Think of the surface we want to cover as a greasy patch fenced in by positive charge. On one side, valine, alanine and leucine side chains line a helix; on another, tryptophans and a methionine sit close together; and between and around them stand arginines and lysines. A binder has to bury nonpolar surface here without stranding a charge, and answer the basic residues without giving up the grease. The target is the RNA polymerase subunit sigma from Deinococcus, possibly one domain of it, and the binder is a 90-residue minibinder built from helices. Every structure and every outcome I describe is computed, read from a model's scoring of its own predicted interfaces; nothing is measured.

Here is the target: MTSNVMISADSDAALLRTLAGSRMGGASLPTADELGQCVRPFLPVLFALADRAGVADREAAVFAMLDEVQHWCHCWESTGLPARAWVVGMAQKRLRQYQLSNQH

And here is the starting binder, our first parent: MSEIEKKIEEFAEKVKEKLIKGFKENPGDIEAKKEVMQEIWEEIVEFAAENEGEVDVFDVDEILMALYDEYSEEFEEILDELMEEAEEEQ

In silico complex, binder last:
Amino acid sequence: MTSNVMISADSDAALLRTLAGSRMGGASLPTADELGQCVRPFLPVLFALADRAGVADREAAVFAMLDEVQHWCHCWESTGLPARAWVVGMAQKRLRQYQLSNQH
Amino acid sequence: MSEIEKKIEEFAEKVKEKLIKGFKENPGDIEAKKEVMQEIWEEIVEFAAENEGEVDVFDVDEILMALYDEYSEEFEEILDELMEEAEEEQ
Repeated sequence: MTSNVMISADSDAALLRTLAGSRMGGASLPTADELGQCVRPFLPVLFALADRAGVADREAAVFAMLDEVQHWCHCWESTGLPARAWVVGMAQKRLRQYQLSNQH
Repeated sequence: MSEIEKKIEEFAEKVKEKLIKGFKENPGDIEAKKEVMQEIWEEIVEFAAENEGEVDVFDVDEILMALYDEYSEEFEEILDELMEEAEEEQ
């Protein structure tokens, strides 16, 4: 049995809205588990990006990409970009910066 | 190569060419480029829906990554401009 590919703007968008709300919600901070559940559907593509780039420390690269997504997700909806395209684009941009800073 | 793998490669090449053409035809027009990106995403979603059970999220992500590899600097510029506008609205 294979999982259904349910690529929908609603699913990825809902995850980004939840992540953006946790960043801007002041009443309570999310736990590591709650943040992890919001980002888990994106982890495979982030690791794939790190693998394609050939970085020595894939976990550190993925953390850098996640930091960028978490930092900017509250702006995502205003861009008008589809959620998954935005995530991949922001992650790839950050990964390039990560690689440049580690060349020395 | 399997029939579905060939189908995925052909689709990926088609949408890549469409992205490149759309960006080259609209220099300096961020809204037009955004519309191209939205249209391509809709095509990717439709492709995955038409091939449910054979095309999974990894295949979709591979297509997205290939698109960004081809035009990474132009895409980064578009992202920067859209994010600057979005940030100002906050």

Each mutant is compared with the parent, the best design so far, and replaces it only if predicted to be better.

If the binder takes on V45M, Y68L and M83K, its engagement with the target will likely be impaired, so the parent stays. Y68, on helix 3, hydrogen-bonds through its side chain to the backbone of the target's A85 and rests against A85, V88 and G89. L68 keeps only A85 and V88. On helix 4, M83 nestles among the target's W72, C75, W86 and M90; K83 holds on to W72 alone and brings its positive charge near the target's K93, a likely cost. M45, on helix 2, merely grazes I7 and A9. The three replacements can't be separated.

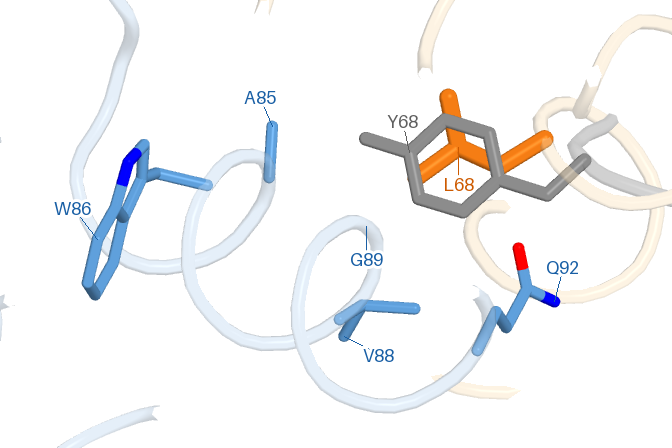
Y68L near the target's A85, W86, V88, G89 and Q92, with the old side chain in gray, the new one in orange and the target in blue. Throughout, dashed lines are the polar contacts of just the one model drawn; the description keeps to bonds found in a majority of the models.

The binder bearing E52F, D56N and L79K is predicted to engage the target far less tightly than the parent does, and the parent is kept. E52 and D56 are loop residues with little to lose: E52 has no lasting contact, and D56 only brushes the target's V5. L79, on helix 4, lies against the target's G89 and M90. The model can't place this mutant convincingly, so its new contacts can't be read. Putting a charge where a nonpolar side chain sat is a plausible part of the trouble.

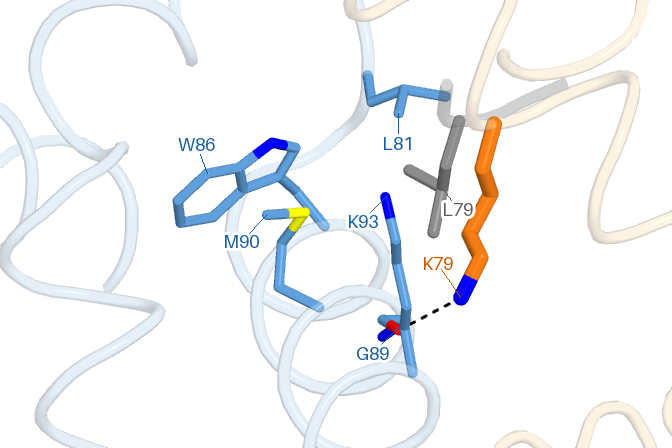
L79K beside the target's L81, W86, G89, M90 and K93.

The E52S, L64D and E89Y variant is predicted to be a weaker binder than the parent, which stays in place. L64, on helix 3, covers the target's R84 and V88; D64 still meets R84 but loses V88. An acid may suit the arginine, yet it offers nothing greasy to the valine. S52 makes no lasting contact, and Y89, on helix 4, loses even the light touch E89 had on S78. Nearby, Y68 gives up its hydrogen bond to A85, while K34 gains one to the backbone of T79.

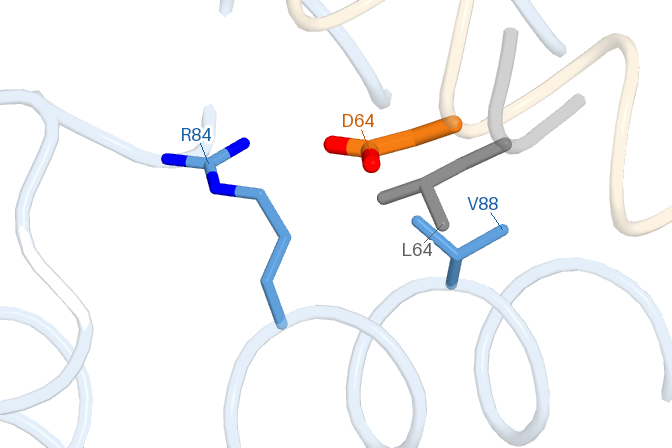
L64D facing the target's R84 and V88.

Benchmarked against the parent, the K34R, D56T and F75M variant ranks about equally for predicted binding, so the parent carries on. On helix 2, R34 sits against the target's G80 just as K34 does, and the positive charge is preserved. T56 loses a faint brush with V5. The surprise is on helix 4, where F75 touches the target's G89 and M75 touches nothing reliably. E52 picks up M1, but the contacts don't tell us whether that balances the loss.

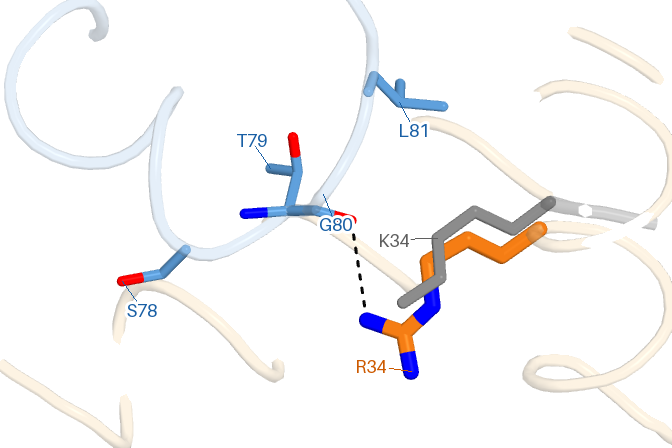
K34R near the target's S78, T79, G80 and L81.

V57I, M65I and Q90N together are predicted to strengthen binding to the target, and this mutant becomes the new parent. On helix 3, I65 covers the same target residues as M65: V45, A48, L49 and R52. Also on helix 3, V57 touches I7, whereas I57 reaches S8 and R84. At the C-terminal end, N90 gives up H74, keeps C75 and gains a hydrogen bond to S78. That polar pairing is one plausible contributor, but the gain belongs to the trio. E52 also finds S3, while L64 loses V88.

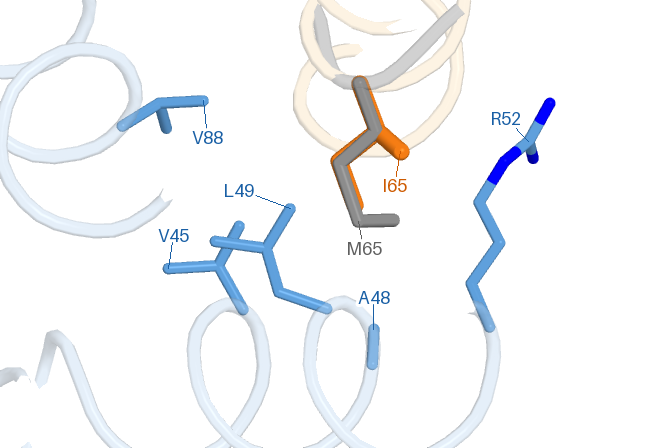
M65I against the target's V45, A48, L49, R52 and V88.

Binding verdict for I57T, L82E and E89S in the binder: predicted to be far worse, so the new parent holds. T57 drops S8 and R84 and returns to I7. L82, on helix 4, sits on the target's T79 and L81; E82 keeps T79 but loses L81, as one might expect when a charge replaces grease beside a leucine. S89 has no dependable contact. Around them, Q38 loses its hydrogen bond to the backbone of G80, and A48 of the binder loses V5. We can't say which replacement does the most harm.

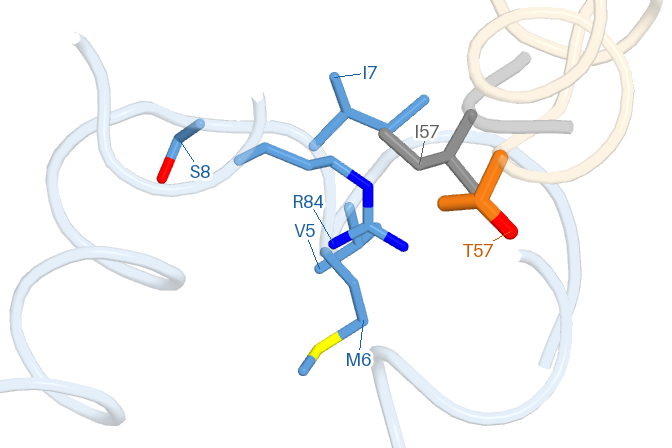
I57T near the target's V5, M6, I7, S8 and R84.

If the binder takes on K33F, D56T and E76F, its engagement with the target will likely be enhanced, and this mutant becomes the parent. K33, on helix 2, has no lasting contact; F33 lands on the target's L81, grease on grease. On helix 4, E76 touches K93 and forms a salt bridge with R96. F76 gives up that salt bridge but spreads over Q92, K93 and R96, and its larger aromatic surface may repay the lost charge pairing. T56 grazes V5 just as D56 did. W41 also gains A9, and L64 gains A85 and V88. Again, the credit is shared.

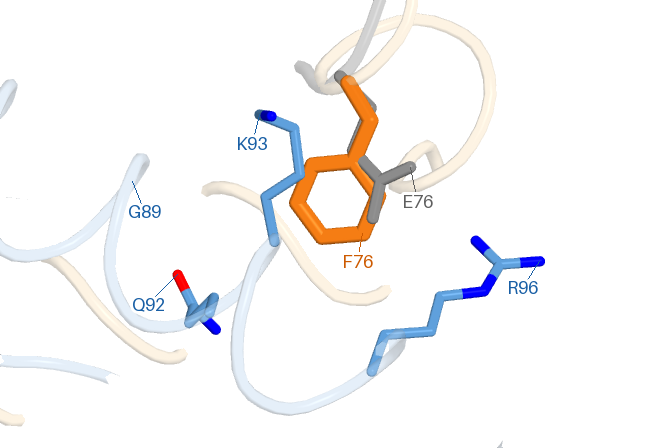
E76F alongside the target's G89, Q92, K93 and R96.

The binder bearing K34R, Y68F and E87Q is predicted to engage the target about as tightly as the parent does, so the parent remains. F68 loses the tyrosine's hydrogen bond to the backbone of A85, and V88 with it, but stays on the target's G89 and Q92. Q87, on helix 4, still rests on W72 without its charge. R34 now hydrogen-bonds to the backbone of T79 and meets G80, where K34 only skims S78, T79 and L81. Those gains may offset the missing hydroxyl.

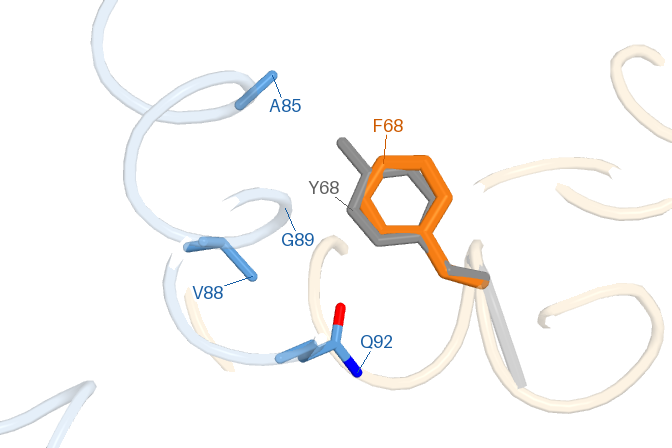
Y68F near the target's A85, V88, G89 and Q92.

The M37P, W41Y and E62S variant is predicted to be a far weaker binder than the parent, which we keep. On helix 2, M37 sits on the target's L81; P37 just skims L81 and P82. Y41 keeps A9 and R84 and gains a hydrogen bond to D12, but loses the tryptophan's contact with P82. On helix 3, S62 can't replace E62's salt bridge with R52, because it carries no charge. Q38 also loses its hydrogen bond to G80. The damage is spread too widely to pin on one change.

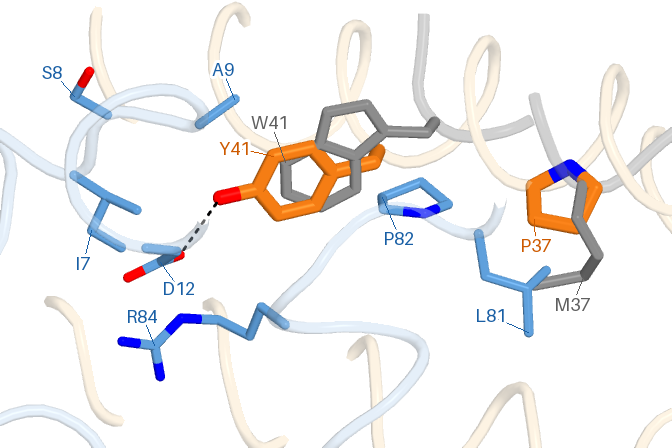
W41Y and M37P around the target's I7, S8, A9, D12, L81, P82 and R84.

Benchmarked against the parent, the L79P, E87R and E89R variant ranks far lower for predicted binding, and the parent stays. L79 now covers the target's G89, M90 and K93, and P79 loses all three. R87 still lies on W72, and R89 even gains a hydrogen bond to the backbone of S78. Since both arginines keep or add contacts, the proline is the likelier culprit: it is smaller than leucine and fits poorly inside a helix. That remains an inference.

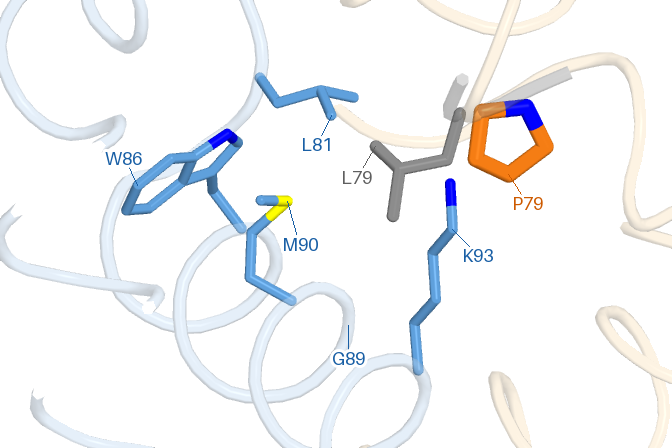
L79P near the target's L81, W86, G89, M90 and K93.

T56L, D80W and N90Y together are predicted to weaken binding to the target, so the parent goes on. D80, on helix 4, forms a salt bridge with the target's K93. W80 still leans on K93 and adds W72, but it has no negative charge to offer the lysine. Y90 loses C75 and the hydrogen bond to S78, with only a glancing touch on H74 in return. L56 skims V5 as T56 does. Further off, F58 lets go of P44.

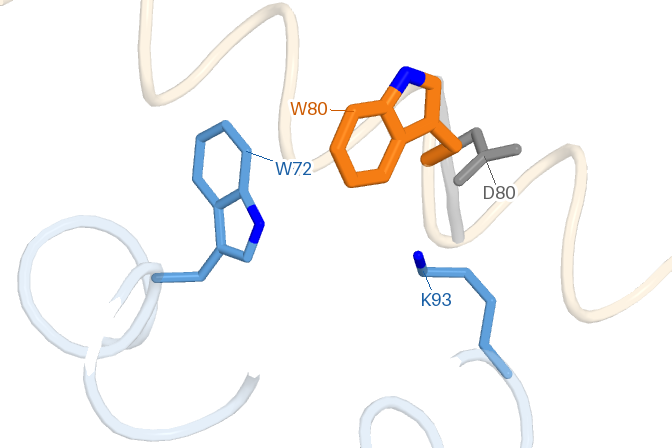
D80W beside the target's W72 and K93.

Binding verdict for F33V, I65M and N90Y in the binder: predicted to be worse, and the parent is unchanged. V33 is too small to keep hold of the target's L81. Y90 again loses C75 and S78, this time settling on M24 and H74. M65 is the puzzle: it keeps all of I65's contacts, including a hydrogen bond from its own backbone to Q92, and adds A48. Nothing in its contacts explains a loss.

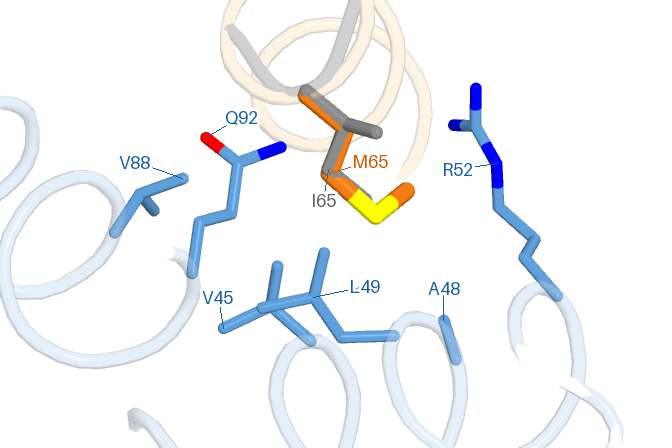
I65M against the target's V45, A48, L49, R52, V88 and Q92.

If the binder takes on K34W, I65A and E87Y, its engagement with the target will likely be badly impaired, so the parent stays. I65 fills space against the target's V45, L49 and R52. A65 only grazes L49, R52, V88 and Q92, and the backbone hydrogen bond to Q92 goes too; alanine is probably just too small. W34 gains hydrogen bonds to the backbones of T79 and G80, and Y87 adds C75 to W72, yet neither gain rescues the mutant.

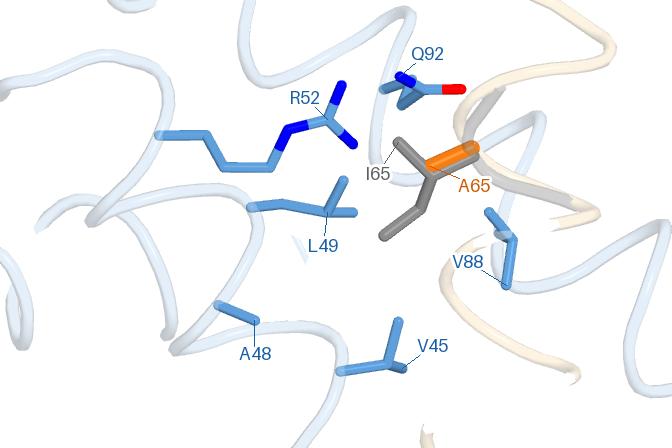
I65A near the target's V45, A48, L49, R52, V88 and Q92.

The binder bearing K34R, A49E and S72P is predicted to engage the target about as tightly as the parent does, and the parent is retained. R34 again hydrogen-bonds to the backbone of T79 and touches G80. On helix 2, A49 only skims M1, and E49 only skims S3 and M6. S72, at the start of helix 4, loses a faint touch on R96 when it becomes proline. With so little contact at 49 and 72, there may be little to lose.

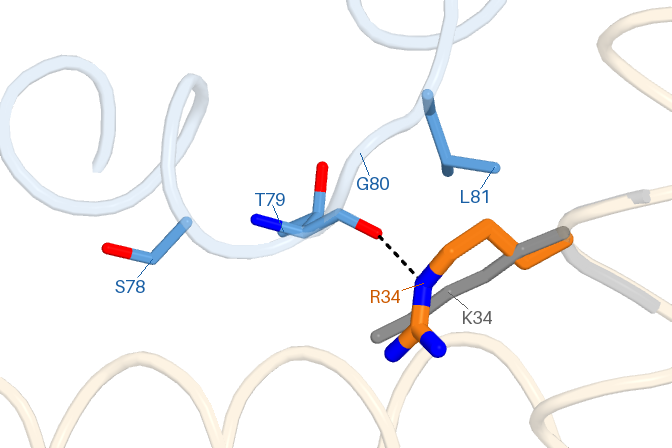
K34R near the target's S78, T79, G80 and L81.

The D61W, E62D and E87I variant is predicted to be a far weaker binder than the parent, which holds its place. On helix 3, D61 touches V45 and forms a salt bridge with the target's R84. W61 still covers both residues, but without the charge. D62 keeps its charge yet loses R52, perhaps because its side chain is shorter than glutamate's. I87 remains on W72. Close by, L64 loses A85 and V88, and I65 loses its backbone hydrogen bond to Q92.

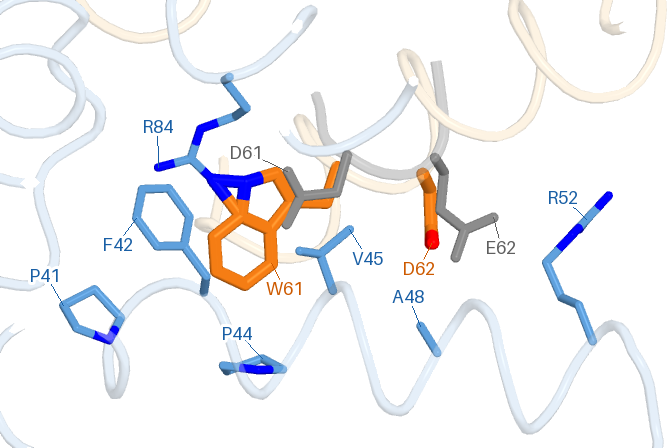
D61W and E62D near the target's P41, F42, P44, V45, A48, R52 and R84.

Benchmarked against the parent, the E52D, L79H and L82F variant ranks far lower for predicted binding, so the parent survives. H79 keeps M90 and meets L81 and W86, but loses G89 and K93; it is more polar than leucine, which may not suit this spot. F82 stays greasy and keeps T79, yet loses L81. D52 only grazes S3 and N4. D80 loses its packing against K93, and N90 loses C75.

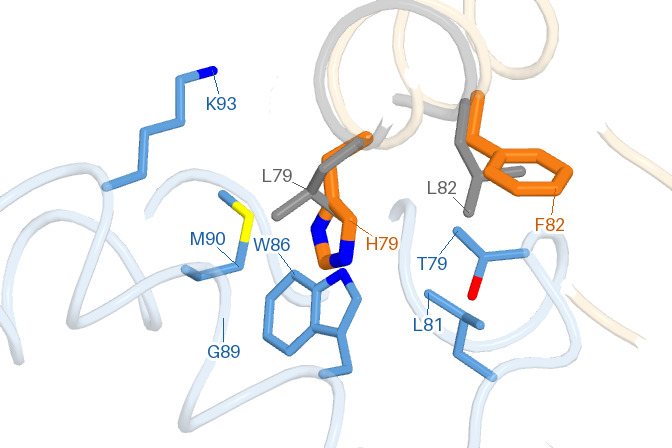
L79H and L82F among the target's T79, L81, W86, G89, M90 and K93.

That leaves the parent formed by K33F, D56T and E76F, on top of V57I, M65I and Q90N, as the overall best, predicted to bind better than the start: MSEIEKKIEEFAEKVKEKLIKGFKENPGDIEAFKEVMQEIWEEIVEFAAENEGEVTIFDVDEILIALYDEYSEEFFEILDELMEEAEEEN

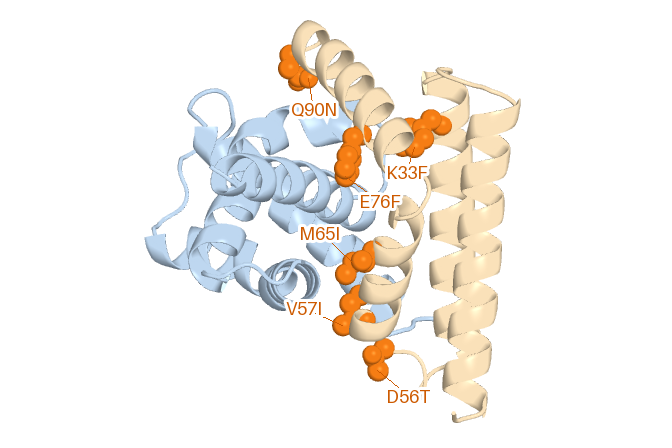
The whole final complex, with the target in pale blue, the binder in pale orange and the side chains that differ from the start as orange spheres.

So what does this target want from a binder? The predictions favor grease in the middle. Position 79 should stay leucine, against G89, M90 and K93: lysine, proline and histidine all appear in mutants that fall far behind. Leucine also looks best at 82, where neither glutamate nor phenylalanine keeps L81. At 65, the predictions favor isoleucine over V45, L49 and R52; alanine loses most of that contact, and methionine's poorer showing comes in mixed company. Leucine at 64 suits V88 better than aspartate does, and a phenylalanine at 33 can cover L81.

Around that core, acids should answer the basic residues: D61 for R84, E62 for R52, D80 for K93. Losing any of these pairings coincides with a predicted loss, though never in isolation. Yet charge isn't sacred everywhere, since F76 replaces a salt bridge within a mutant that improves.

An aromatic ring suits 68, where phenylalanine passes in company and leucine does not. Asparagine at 90 reaches S78, and tyrosine there twice accompanies a decline. Position 34 accepts lysine or arginine. What the predictions advise against is a charge in the greasy core, a proline within a contacting helix, and a small side chain where a large one fills space. Whether any of these designs truly binds is still an open question.